Interviewer: The target is an acyl carrier protein from Streptosporangiales.

Target sequence: MSPSEENVTAELMTFVRTRFLDGDPGGELEETSPLLEWGVLDSINSAVLLTFLNERWGDDVDLETIAARDFATVRGIAAMICARSAYPRSATSRSSSATS

Starting minibinder: PPKSFIEQFEEAKKLAKKIAKEVIKEYFGISKEITDEEMEKYKSEEVKERIKKKMLKVAKEAGDKQLLIFLFVEFFLFN

Structure prediction before any mutation:
């Protein structure tokens, strides 16, 4: 099932808030908050986030094409996921993906 | 019990450096060990692409998507 960008964004906002920001009690996180500049996404936290993305939307996360700019904001991450999941496996009977 | 997430990530960081050095040595015909500083000198776009292919191969042979994620983060997002 292809999730909407709004739903993916909401899930990611909750994940970032709870996993990286201790619930964000000041309410400072926005969809456009610059996660890399804030230091929220260091290497270990990026590994945590990519692990979650793989568990949640596995086949739609293509590690060969992801760039650091795709991780700049929650909105950017959601757009990346939704752009790829807009073409779920369907009965088109064309060639399959070669992802491993 | 399995290793912690952090332990697995630290092991993957060491493995990423090992793979990069092996690819560089093969690509340039170097028989000596190279330092981390020397490794950075050799990372052209062509060499990086070859390193990526080797990391993918290693993770596929291990059957370990988590390992691939760790190698990718360490080598391509933050180095």
């Amino acid at each position: 099932m292809s999730p909407s960008e709004e739903n993916v964004t909401a899930e990611l906002m909750t994940f970032v808030r709870t996993r990286f920001l201790d619930g964000d009690p000041g309410g400072e996180l926005e969809e456009t908050s610059p996660l890399l500049e804030w230091g929220v996404l260091d290497s270990i936290n990026s590994a945590v986030l990519l692990t979650f993305l793989n568990e949640r939307w596995g086949d739609d996360v293509d590690l060969e094409t992801i760039a650091a700019r795709d991780f700049a904001t929650v909105r950017g991450i959601a757009a990346m996921i939704c752009a790829r999941s807009a073409y779920p496996r369907s009965a088109t009977s064309r060639s399959s993906s070669a992802t491993s | 019990p399995p290793k912690s997430f952090i332990e697995q990530f630290e092991e993957a960081k060491k493995l990423a450096k090992k793979i990069a050095k092996e690819v560089i040595k093969e690509y340039f015909g170097i028989s000596k060990e190279i330092t981390d500083e020397e490794m950075e000198k050799y990372k052209s776009e062509e060499v990086k692409e070859r390193i990526k292919k080797k990391m993918l191969k290693v993770a596929k042979e291990a059957g370990d998507k988590q390992l691939l994620i760790f190698l990718f983060v360490e080598f391509f997002l933050f180095n």

Designer: All structures and binding outcomes here are computed predictions, not measurements.

Interviewer: The first trial swaps the binder's K60 for asparagine. Is predicted binding increased, decreased or unchanged by K60N?

Designer: Essentially unchanged. Neither side chain makes a lasting target contact from this spot on helix 3. The starting design remains the parent, the best design so far, on which each new swap is made.

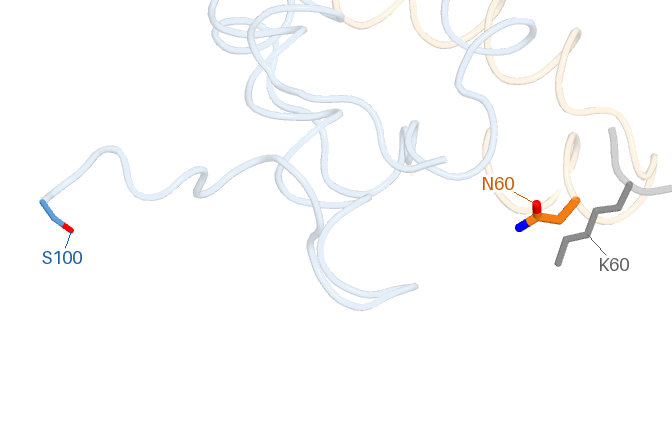
K60N near target S100, with the old side chain gray, the new one orange and the target's residue blue. Only one of the repeated predictions is pictured each time, with dashes for its possible hydrogen bonds; a bond that most other predictions lack is treated as absent in the text.

Interviewer: Do K52T, K65L, L68E and I69V together improve predicted binding, or are they a liability?

Designer: A severe liability. In the parent, K52 hydrogen-bonds to the backbone of target E64 and K65 to target N54, while L68 and I69 cover target L63, L50 and N54. The variant has no reliable placement. Putting a charge against a leucine may hurt, but no single swap can be blamed.

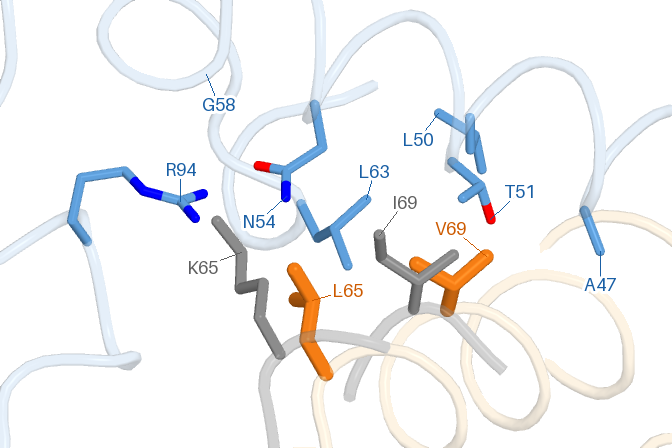
I69V and K65L, with target L50, N54 and L63.

Interviewer: True or false: with L77F, the binder is expected to bind less well than the parent.

Designer: False; it's predicted to bind better, and becomes the parent. On helix 4, leucine rests against target A68, whereas phenylalanine also reaches target F71. The larger ring probably covers that nonpolar patch more fully.

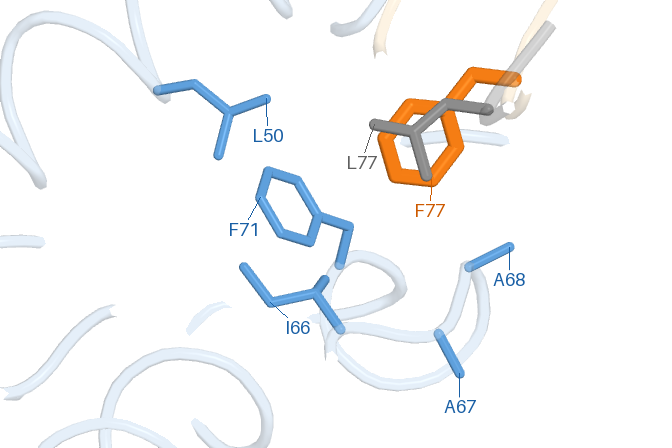
L77F, with target A68, F71 and their neighbours.

Interviewer: Is L56I bad news for binding?

Designer: Neither good nor bad, as modelled, so the parent stays. Both isomers lie against target E64 from helix 3, and moving the branch point seems to matter little.

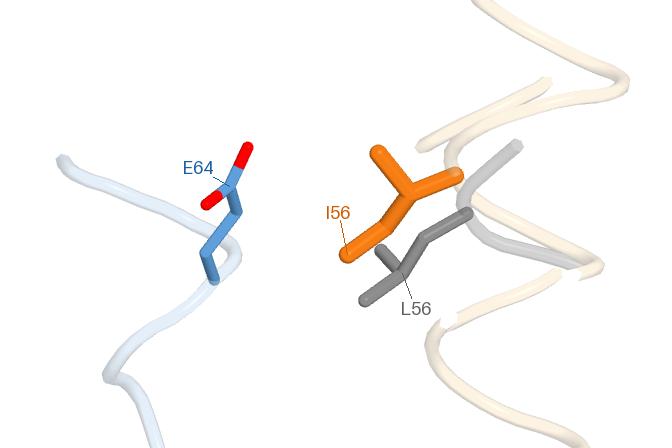
L56I beside target E64.

Interviewer: What are F5L, Q66R, F76L and F78Y likely to do to binding?

Designer: Likely diminish it. On helix 1, F5 spans target I44, A47, V48 and T51; leucine keeps only V48. On helix 4, R66 loses glutamine's hydrogen bond to target T51, L76 gives up packing against target A68, and Y78 only grazes target S43, where phenylalanine lay against D42 and S43. The interface thins at every swapped position, so the cost may be shared.

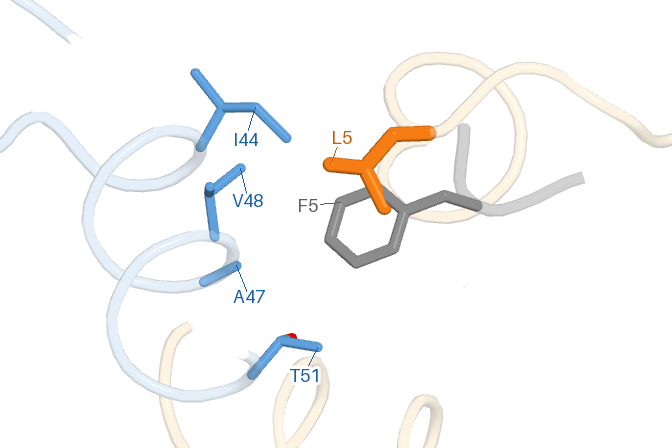
F5L, with target I44, A47, V48 and T51.

Interviewer: How would you classify predicted binding with I69W and F78K: increased, decreased or unchanged?

Designer: Greatly decreased. The parent's I69 nestles among target L50, N54 and L63, and F78 meets target D42 and S43. Tryptophan may be too bulky for its site, but the variant's placement is too uncertain to show that, and the lysine could contribute.

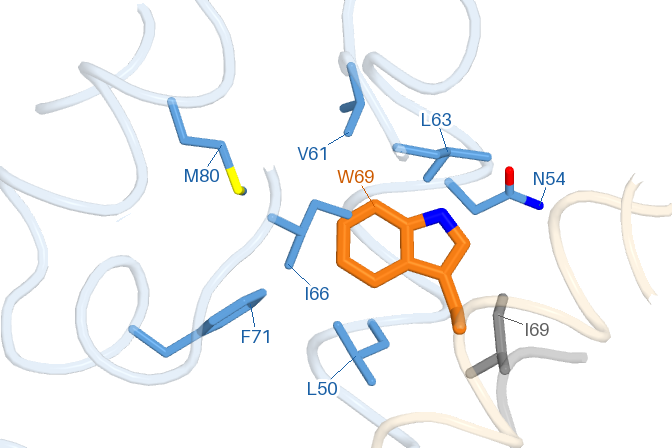
I69W, with target L50, N54 and L63.

Interviewer: Are K13R, K25R, K48A and F76W an improvement or a liability?

Designer: An improvement in predicted binding, and all four carry forward. Where F76 meets only target A68, tryptophan spreads across target L50, I66, A68 and F71, a hydrophobic patch suited to its broad ring. R13 brushes target S43, while binder positions 25 and 48 have no lasting contact before or after. W76 is a plausible contributor, though this trial doesn't isolate it.

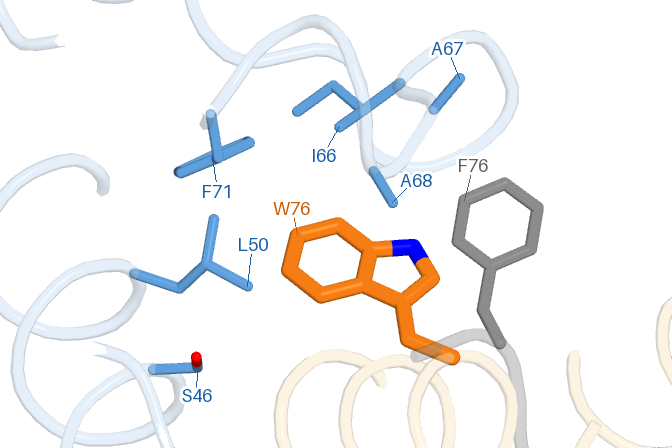
F76W, with target L50, I66, A68 and F71.

Interviewer: True or false: R13E weakens predicted binding.

Designer: False; it's about the same, and R13 stays. Glutamate gives up arginine's light touch on target S43. Since even reversing the charge is tolerated, this helix 1 position probably contributes little.

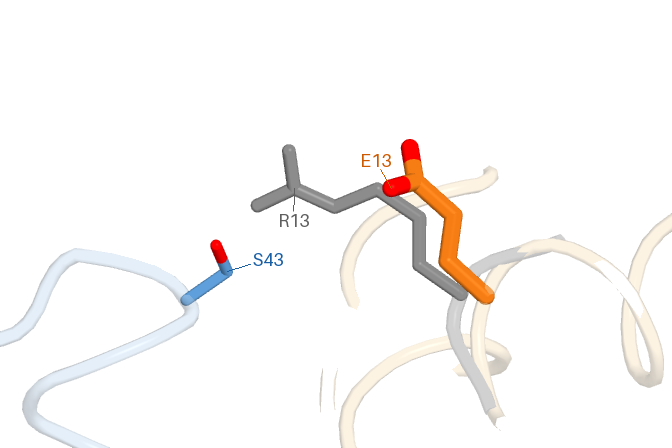
R13E near target S43.

Interviewer: Are F72V and W76V bad news?

Designer: Neither good nor bad for predicted binding, so the parent stands. V72 keeps phenylalanine's contact with target L63. V76 loses target L50 and F71 but sits against I66, A67 and A68. Either tryptophan's reach is dispensable or a benefit at 72 offsets its loss; the pair can't tell us which.

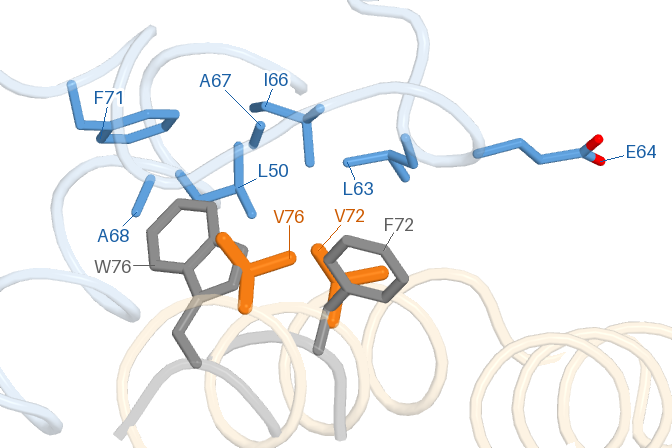
W76V and F72V, with target L50, L63, I66, A68 and F71.

Interviewer: What's the likely effect of F9Q with F77R?

Designer: Weaker predicted binding. F9, on helix 1, covers target S43, I44 and A47; glutamine hydrogen-bonds to S43 and keeps I44, but loses A47. In this parent, F77 lies along target L41, D42, S43 and S46. Arginine retains only S43 and forms no salt bridge with D42. Polar groups seem a poor trade for the broad faces of these rings, at least when both go together.

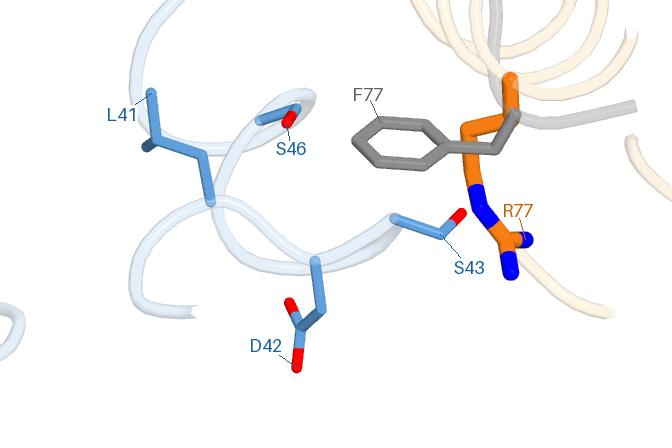
F77R, with target L41, D42, S43 and S46.

Interviewer: With L56K and I69L, does modelled binding rise, fall or hold?

Designer: It falls. K56 stays against target E64 and adds a salt bridge to it. L69 keeps target L50 and L63 but trades N54 for A47 and T51, and binder K65 also stops packing against N54. Isoleucine's shape may fit better at 69, though the lysine could be at fault too. A new salt bridge doesn't guarantee a gain.

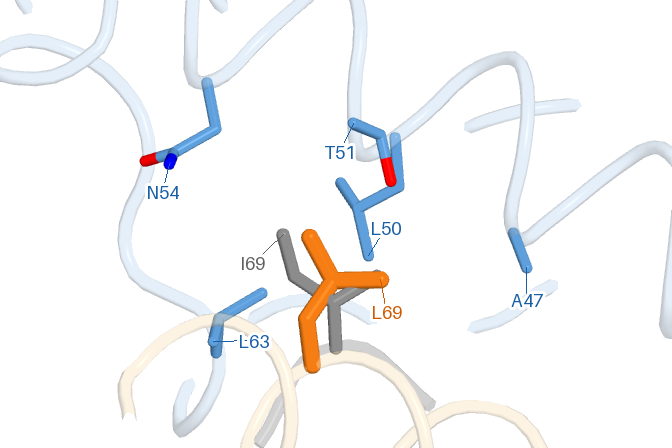
I69L, with target A47, L50, T51, N54 and L63.

Interviewer: Does F72I help binding, or is it a liability?

Designer: It's predicted to help, and joins the parent. Both side chains meet target L63 from helix 4. A compact aliphatic group may sit there more comfortably than a ring, but the contacts don't explain the gain: binder K65 actually loses its hydrogen bond to target N54, and F77 its contact with target L41.

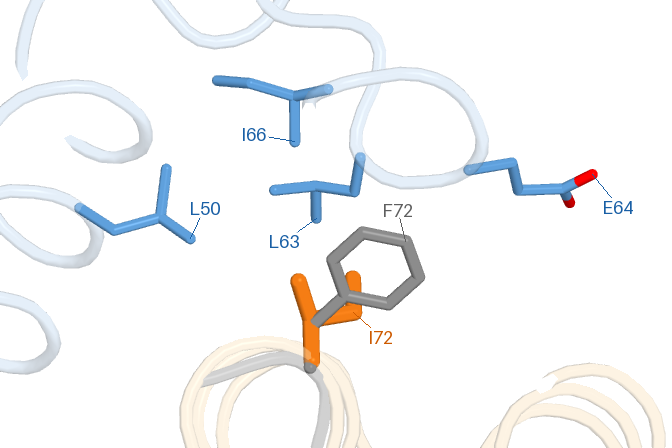
F72I, with target L50, L63, E64 and I66.

Interviewer: True or false: with F5V and I69L, predicted binding falls short of the parent's.

Designer: True, by a wide margin. Valine only skims target V48 and T51, where F5 covers those along with I44 and A47. L69 holds target L50 and N54 but loses L63. Both trials that shrink F5 fare worse, as do both with I69L, which suggests that size matters at 5 and shape at 69. Neither is changed alone, however.

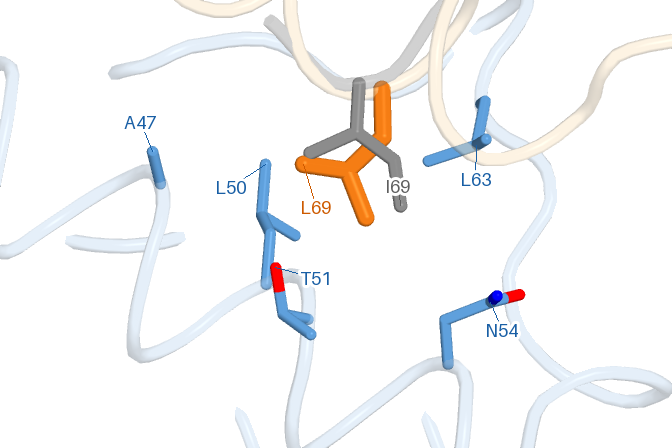
I69L amid target A47, L50, T51, N54 and L63.

Interviewer: Is L56I combined with F78M bad news for binding?

Designer: No, the prediction is good news, and both are kept. I56 lies against target E64 just as leucine does, and position 78 now has no lasting contact as either phenylalanine or methionine. L56I alone is neutral in an earlier parent, which hints at the methionine or the combination, but the contacts offer no explanation.

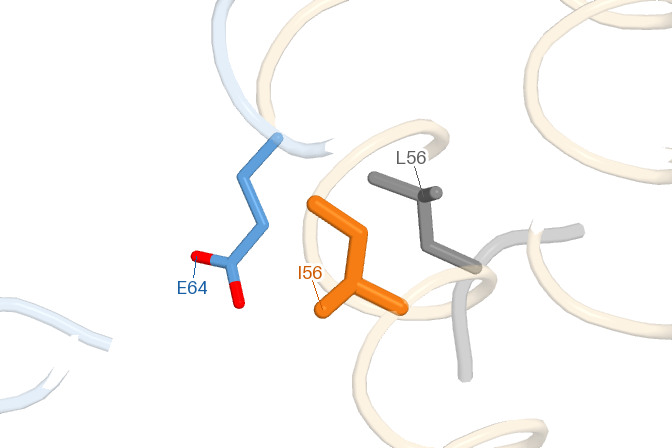
L56I next to target E64.

Interviewer: What's I6E likely to do to binding?

Designer: Likely nothing, so it isn't kept. In this parent, I6 on helix 1 has no consistent partner. Glutamate reaches target I44 while binder F5 loses that same residue, so the two changes may cancel.

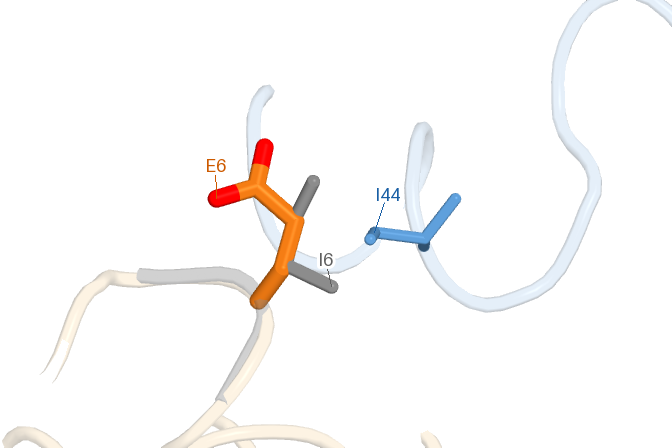
I6E beside target I44.

Interviewer: Classify predicted binding with K14V and E33D: increased, decreased or unchanged.

Designer: Unchanged, near enough, and the parent stays. Position 14 is on helix 1 and 33 is in a loop, and neither engages the target before or after.

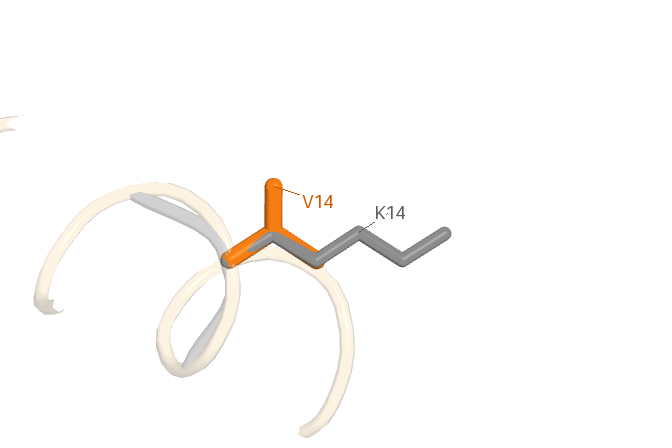
K14V, with no target residue close enough to draw.

Interviewer: Is V47A in the binder an asset or a liability?

Designer: Neither; it's predicted to be neutral and isn't adopted. This helix 3 valine has no lasting target contact to lose, and alanine adds none.

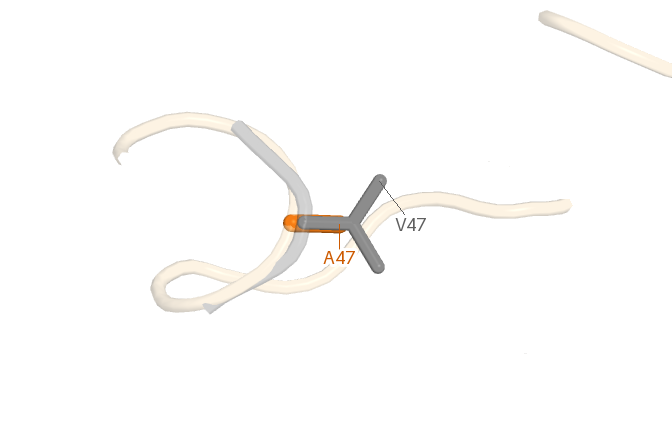
Binder swap V47A, with no target residue near enough to show.

Interviewer: True or false: K14V on its own lowers expected binding.

Designer: False; it's about level with the parent, which stays. As before, neither lysine nor valine engages the target.

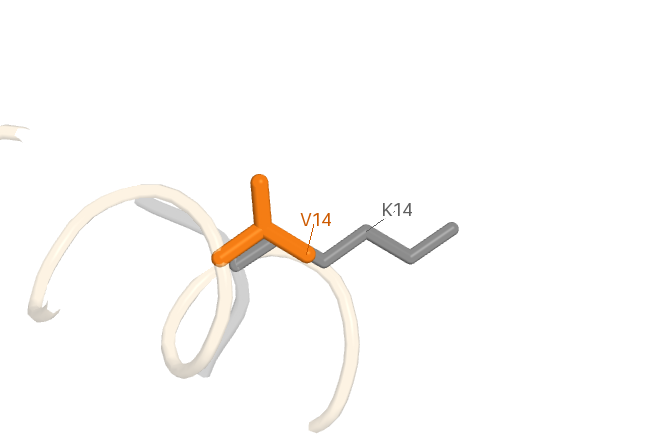
K14V, with no target residue within drawing range.

Interviewer: Is D64S bad news?

Designer: Neither good nor bad in the prediction, so it's left out. This binder loop residue makes no lasting contact in either form. Its neighbour K65 gains packing against target N54, to no evident benefit.

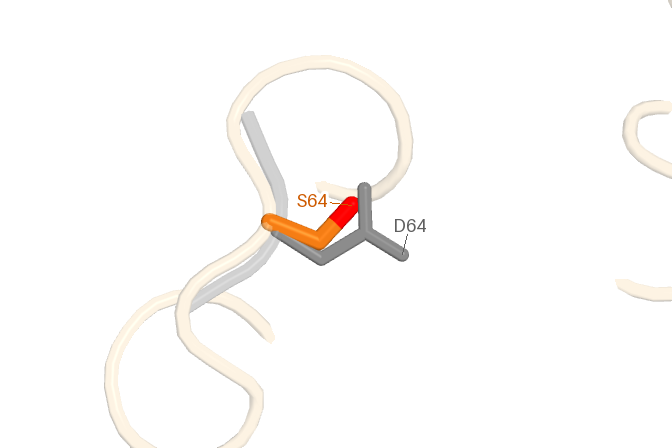
Binder swap D64S, with no target residue close enough to appear.

Interviewer: Which design comes out best overall?

Designer: The one carrying K13R, K25R, K48A, L56I, F72I, F76W, L77F and F78M. It's predicted to bind far better than the start, with a confidently modelled interface.

Its sequence is: PPKSFIEQFEEARKLAKKIAKEVIREYFGISKEITDEEMEKYKSEEVAERIKKKMIKVAKEAGDKQLLIFLIVEFWFMN

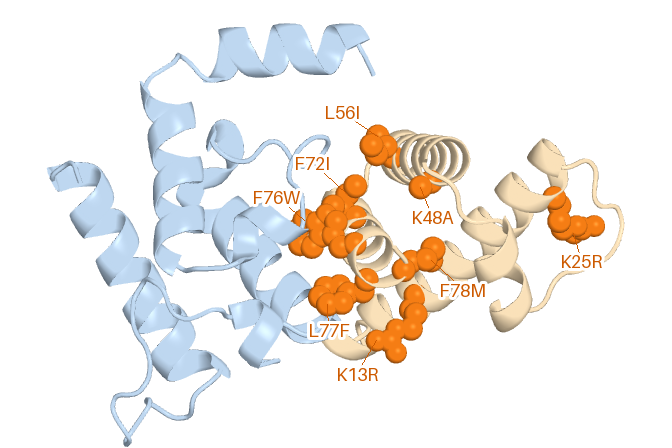
The final complex, with the target pale blue, the binder pale orange and the side chains that differ from the start as orange spheres.

Interviewer: What does this target want from a binder?

Designer: The predictions favor broad hydrophobic coverage from helices 1 and 4. On helix 1, that means aromatic rings at 5 and 9, lying over target S43, I44, A47, V48 and T51. On helix 4, I69 fits among target L50, N54 and L63, while L68 meets target L63, and F70 and V73 meet target A47.

The clearest gains, each from a lone swap, are phenylalanine at 77, which ends up against target D42, S43 and S46, and isoleucine at 72, even though it finishes without a lasting contact. W76 covers the patch around target I66 and F71 and hydrogen-bonds to the I66 backbone, although valine is tolerated there alongside F72V.

Polar residues border this core. R13 hydrogen-bonds to target S43, Q66 to target T51 and K52 to the backbone of target E64, with which K60 forms a salt bridge. Swaps at 13 and 60 are neutral in earlier parents, so those links may be optional.

Interviewer: And what should a design avoid?

Designer: The predictions disfavor shrinking F5, replacing I69 even with a close relative, and putting polar or charged side chains at 9, 68 or 77. Each warning rests on combined swaps, so the individual costs are uncertain. Changes away from the interface, at binder positions 14, 33, 47 and 64, make little predicted difference.